Side-chain swaps in a minibinder for a TetR/AcrR regulator

The target is a TetR/AcrR family transcriptional regulator from Flavobacterium.

Target sequence: MKLKIELSIFQLAIINELIADNLPIMSRGLLKSEKSAFYLMSQVADKLLKKAIDKRVSDKKFKISLQYYEAFALHQFLLTFIDYTETDNRRITRDIIGIINQKLA

Starting binder sequence: SLPNEIALIIARVLFKRANVDPAYVDRLADPEAQEEELIDLLLRVLRKQFGEDDPFTREEARDLVQRFMAGKREARAAAQ

This is the structural model for those sequences.
């Protein structure tokens, strides 16, 4: 089951920045129970980075196709790390959480 | 044209993926060598991520690196 999430390049860049700041580069040091979520979110991170680079000069919103489990993982990641964002980016991140939440419903 | 804010975010994300040690780059003898090393690292990450469909030319990678280095110089100057 695939979901289509419509974002601007600015919104996608903010997501990529939050991922880069908070997702470890490798699984070393993670508990065994954390490694499954790490690998799933790493897969999503790779997809979102590729999309940001592909759409880097777009001045229109574009659709990002995610499997339901990928969108759910991203939603949970954003909920977990939104409090670590700067105030200006927090509002933008909250808007993105809402967009994804509607698609997961 | 690529907005500066987007360019800086992309560059920072890619250098994070490359796990670049800033001290290593700063030890290179001159700014031109530093720039070329960062360009090579950025292109290596992009090639690994995208394979044969590298979305950046070397000229685009240089532009990202130059913007990144300019931002670092400005931040360093402001801290003094």
């Amino acid at each position: 089951m695939k979901l289509k999430i419509e974002l601007s390049i600015f919104q996608l860049a903010i997501i990529n920045e939050l991922i880069a700041d908070n997702l470890p580069i490798m699984s070393r040091g993670l508990l065994k129970s954390e490694k499954s979520a790490f690998y799933l979110m790493s897969q999503v991170a790779d997809k979102l980075l590729k999309k940001a680079i592909d759409k880097r000069v777009s001045d229109k919103k574009f659709k990002i196709s995610l499997q339901y489990y990928e969108a759910f993982a991203l939603h949970q990641f954003l909920l977990t790390f939104i409090d670590y964002t700067e105030t200006d980016n927090r509002r933008i991140t909250r808007d993105i959480i809402g967009i994804i939440n509607q698609k997961l419903a | 044209s690529l907005p500066n804010e987007i360019a800086l975010i992309i560059a920072r994300v890619l250098f994070k993926r490359a796990n670049v040690d800033p001290a290593y780059v700063d030890r290179l003898a001159d700014p031109e060598a530093q720039e070329e090393e960062l360009i090579d690292l950025l292109l290596r990450v992009l090639r690994k991520q995208f394979g044969e469909d590298d979305p950046f030319t070397r000229e685009e990678a240089r532009d990202l690196v130059q913007r990144f280095m300019a931002g670092k110089r400005e931040a360093r100057a402001a801290a003094q």

Every structure and every change in binding described here is a prediction, not a measurement.

The binder's Glu60 forms a salt bridge with the target's Arg56, so what happens when E60Q removes its charge? The swap is predicted to stabilize the complex, and this design becomes the template, the best so far and the base for further swaps. Gln60 only grazes Arg56, but binder Ile6 now meets that arginine and binder Ile10 reaches target Ala52 and Ile53. Some other contacts lapse, so the gain may reflect a resettling of the interface.

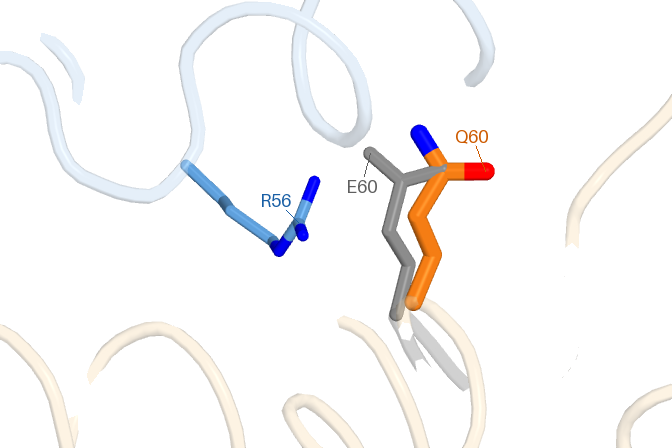
E60Q beside target Arg56, with the old binder overlaid on the new pose, the old side chain gray, the new one orange and the target blue. Only one of the repeated predictions is pictured each time, with dashes for its possible hydrogen bonds; the text follows the consensus of the predictions, so the two can differ.

Binder Phe50 lies against target Leu49, Lys50 and Ile53; how does F50E fare? It ranks lower, and the template stands. Glu50 finds no lasting partner, suggesting that a small charged group cannot replace a ring on this largely nonpolar surface.

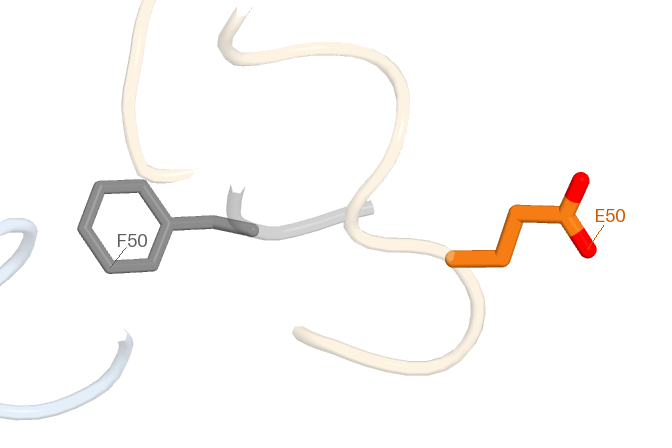
F50E, with the old binder overlaid on the new pose.

What if that same ring, over the same three residues, gains a hydroxyl through F50Y? The ranking hardly moves, so Phe50 stays. Tyr50 rests on target Asp46 and Lys50 and hydrogen bonds to their backbone, while binder Arg17 loses contact with target Ala45 and Leu49. The ring is probably what matters.

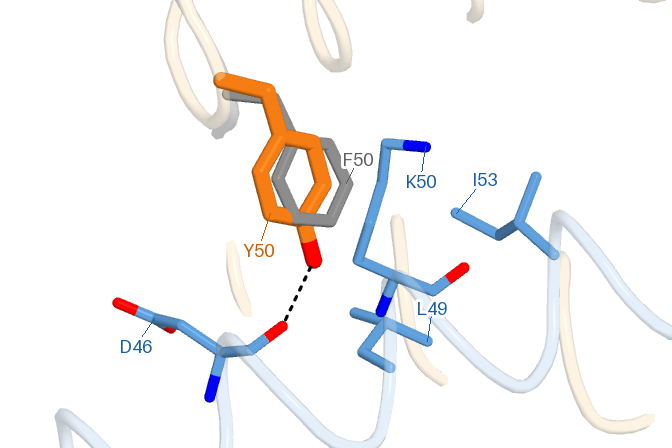
F50Y with target Asp46, Leu49, Lys50 and Ile53.

Leu14, in the binder's first helix, touches target Leu49 and Ile53. Does moving its branch point with L14I matter? The design ranks higher and becomes the template. Ile14 keeps both partners, so the contacts offer no clear explanation, though its shape may fit them better.

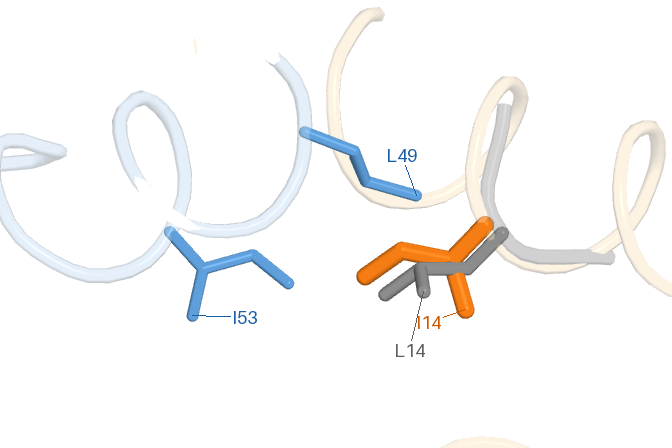
L14I with target Leu49 and Ile53.

Binder Gln49 hydrogen bonds to target Asp46; what does a positive charge, Q49R, do there? Predicted stability is about the same, and Gln49 is retained. Arg49 makes a salt bridge with Asp46, apparently trading one polar contact for another of similar worth.

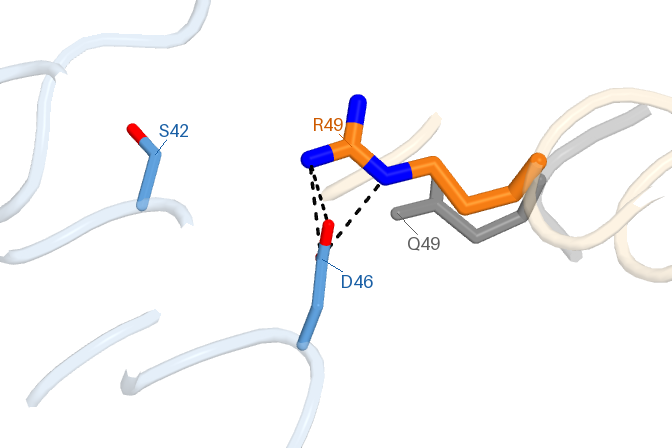
Q49R with target Ser42 and Asp46.

How does I14W go, placing a large ring where the binder's isoleucine meets target Leu49 and Ile53? It is predicted to destabilize the complex severely and is dropped. Trp14 keeps Ile53 but loses Leu49. A site that accepts leucine and isoleucine is probably too tight for tryptophan.

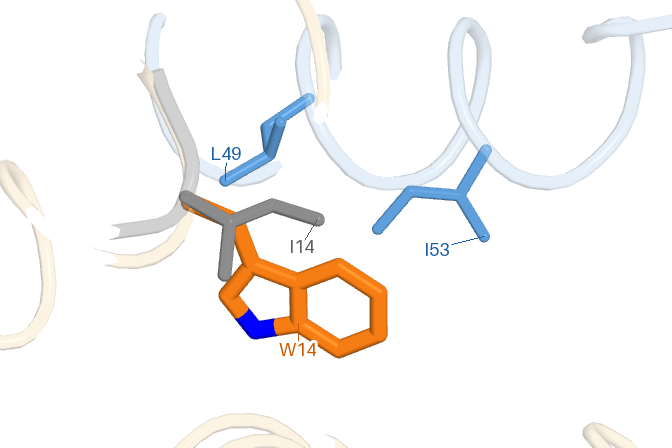
I14W with target Leu49 and Ile53.

Binder Arg17 touches target Ala20 and Ala45, hydrogen bonds to the Ala45 backbone and forms a salt bridge with Asp46. What comes of R17I? The design ranks lower, leaving the template unchanged. Ile17 gives up those contacts and only brushes target Leu49, which seems to be too little compensation in this template.

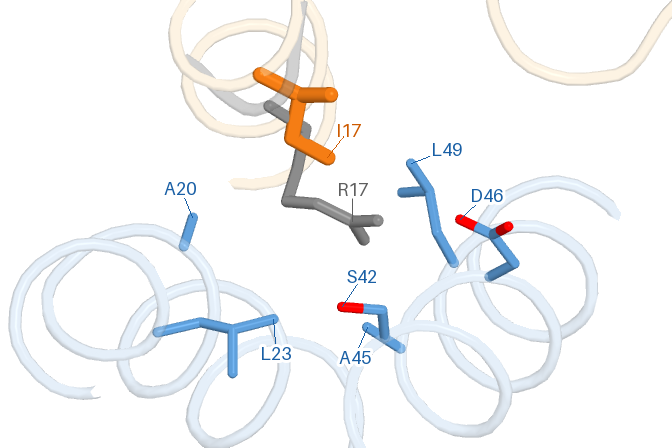
R17I with target Ala20, Ala45, Asp46 and Leu49.

Next door, binder Lys16 rests on target Ala20 and pairs with Asp21; where does K16F land? It ranks below the template and is set aside. Phe16 still reaches Ala20 but cannot form the salt bridge, the likely cost.

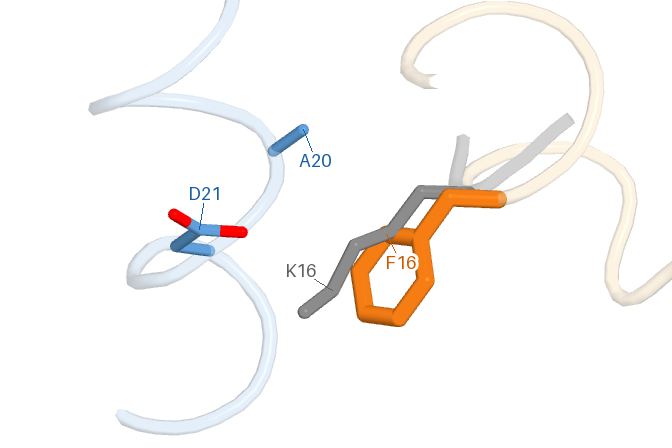
K16F with target Ala20 and Asp21.

Phe56, in a binder loop, leans on target Ile53 and Arg56. What should we expect from F56Y? The two designs rank about level, and Phe56 remains. Tyr56 keeps Ile53 and hydrogen bonds to the target's Lys50 and Asp54, but leaves Arg56, so gains and losses may cancel.

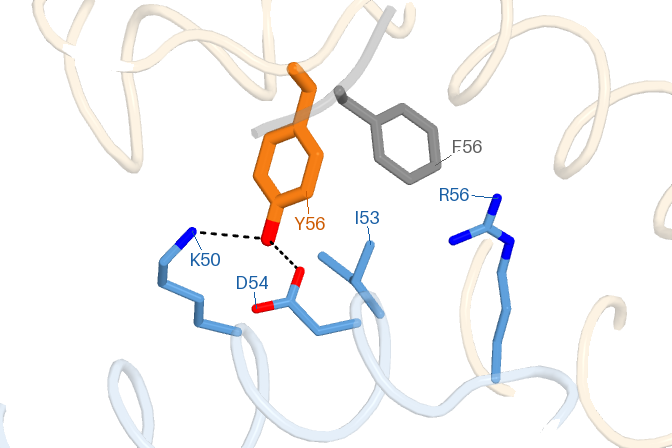
F56Y with target Lys50, Ile53, Asp54 and Arg56.

And K16V, which puts a small side chain in place of the lysine that spans target Ala20 and Asp21? This swap is predicted to destabilize the complex, so Lys16 stays. Val16 retains only Ala20, although binder Arg12 picks up salt bridges to target Glu17 and Asp21. With both a large and a small nonpolar residue falling short, the charge at position 16 appears to matter.

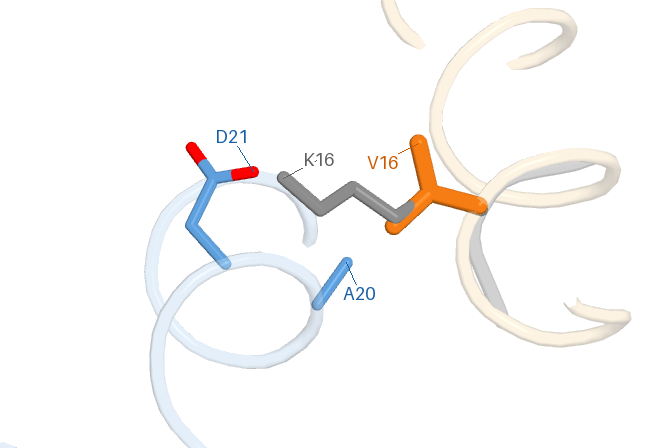
K16V with target Ala20 and Asp21.

The binder's loop residue Pro55 sits against target Lys50; what happens when P55D offers that lysine an opposite charge? The design ranks lower and is not kept. Asp55 makes no steady target contact, and neighboring Phe56 slips off target Arg56. Proline's rigidity may help hold this loop in place.

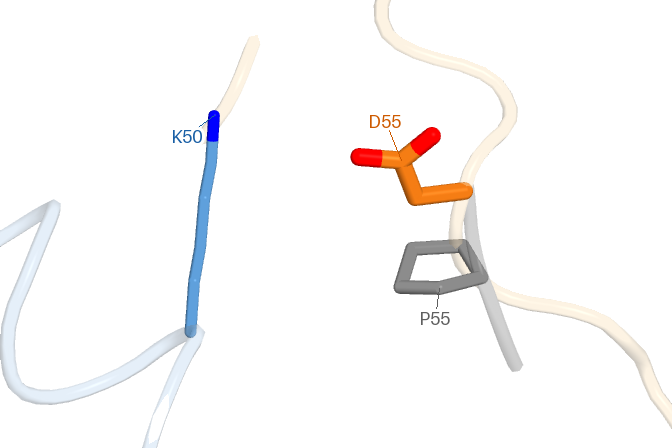
P55D with target Lys50.

Binder Ile9 contacts target Ala13 and Glu17, so how does I9R compare? Little changes in predicted stability, and the template keeps Ile9. Arg9 forms a salt bridge with Glu17 and touches target Phe10, but leaves Ala13. Losses elsewhere, including the hydrogen bond from binder Gln49 to target Asp46, may offset the new pairing.

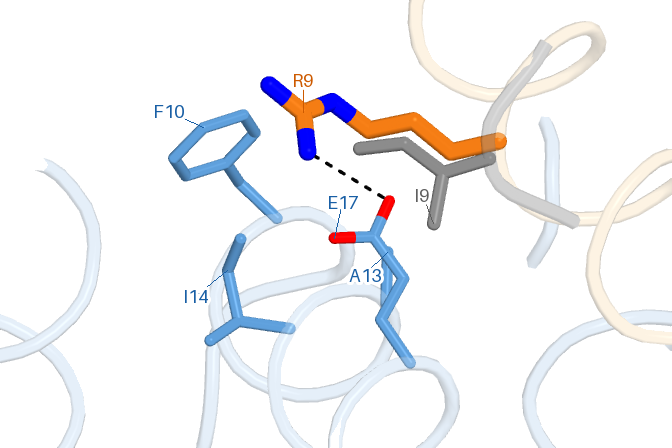
I9R with target Phe10, Ala13, Ile14 and Glu17.

The binder's own Asp54, in the loop, has no regular partner on the target. What does D54F bring? It is predicted to stabilize the complex and gives the new template. Phe54 settles against target Lys50 and Ile53, probably extending the nonpolar cover supplied by binder Phe50 and Phe56.

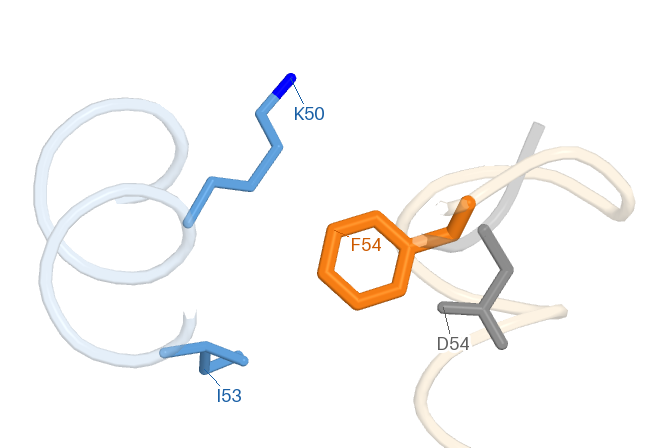
D54F with target Lys50 and Ile53.

Leu64, in the binder's fourth helix, only skims target Arg56; what follows from making it an acid with L64D? The design ranks far lower and is discarded. Asp64 does form a salt bridge with Arg56, but binder Phe56 loses that arginine, Phe54 loses target Lys50, and Glu5 loses target Phe10. The leucine may support the binder's own packing, where a charge would be costly.

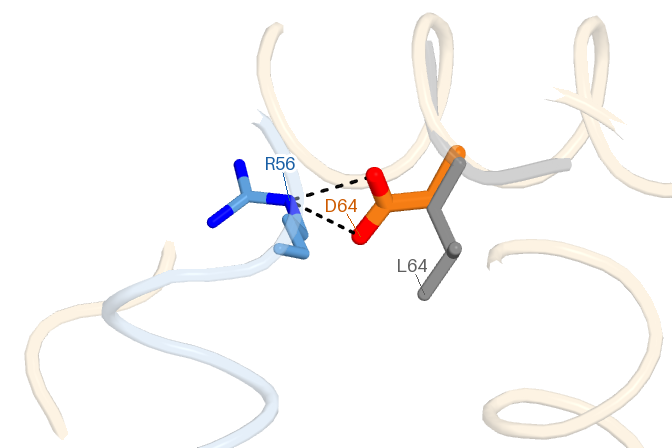
L64D with target Arg56.

With Phe54 in place, binder Arg17 still engages target Ala20, Ala45 and Asp46. How does R17V rank? About even with the template, which is kept. Val17 makes only glancing contact with target Ala20 and Leu49, and the contacts do not explain why losing the salt bridge and hydrogen bond costs so little.

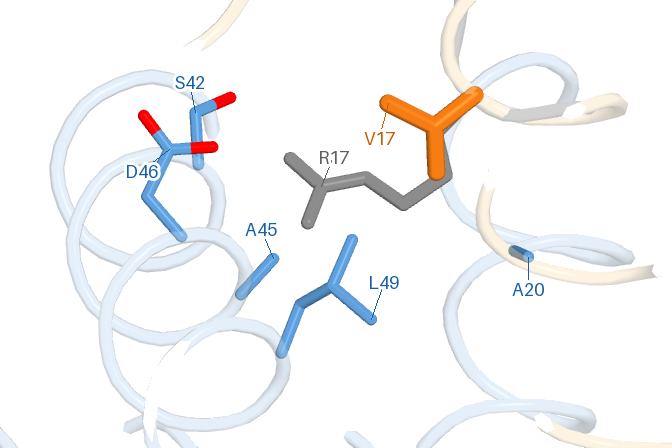
R17V with target Ala20, Ala45, Asp46 and Leu49.

What about R17M, exchanging that same arginine for a flexible, uncharged chain? Predicted stability is essentially unchanged, and Arg17 stays. Met17 lies against target Leu49. Arginine's polar contacts therefore seem dispensable here, and isoleucine's lower rank could reflect either its shape or the earlier template.

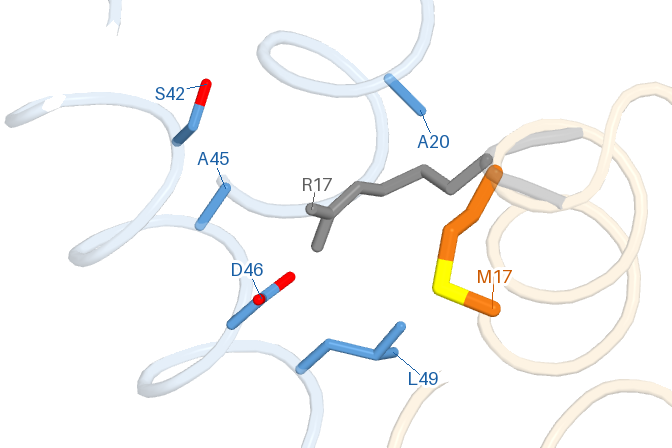
R17M with target Ala20, Ala45, Asp46 and Leu49.

The best design overall carries E60Q, L14I and D54F, and it ranks far higher than the start.

Final binder sequence: SLPNEIALIIARVIFKRANVDPAYVDRLADPEAQEEELIDLLLRVLRKQFGEDFPFTREQARDLVQRFMAGKREARAAAQ

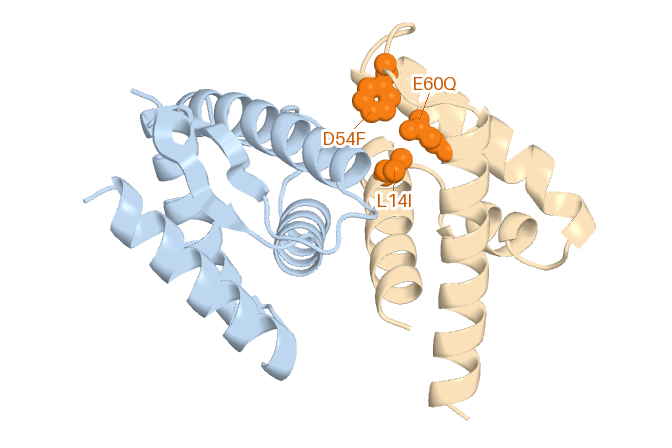
The final complex, with the target pale blue, the binder pale orange and the side chains that differ from the start as orange spheres.

So what does this target want from a binder? The predictions favor nonpolar cover over its Leu49, Lys50 and Ile53: isoleucine at binder position 14, aromatic rings at 50, 54 and 56, and proline at 55. Along the binder's first helix, Ile6, Ile9, Ile10 and Val13 carry much of the remaining modelled interface, though only Ile9 is varied here.

Among the binder's polar positions, the predictions favor lysine at 16, facing target Asp21, and glutamine over glutamate at 60. Positions 9 and 49 accept arginine without gain, and position 17 tolerates valine or methionine in the final template. They disfavor tryptophan at 14, nonpolar residues at 16, isoleucine at 17 in the template where it is tried, and acids at 50, 55 and especially 64. Even beside the target's Lys50 and Arg56, well-fitted uncharged side chains rank above the opposite charges tried.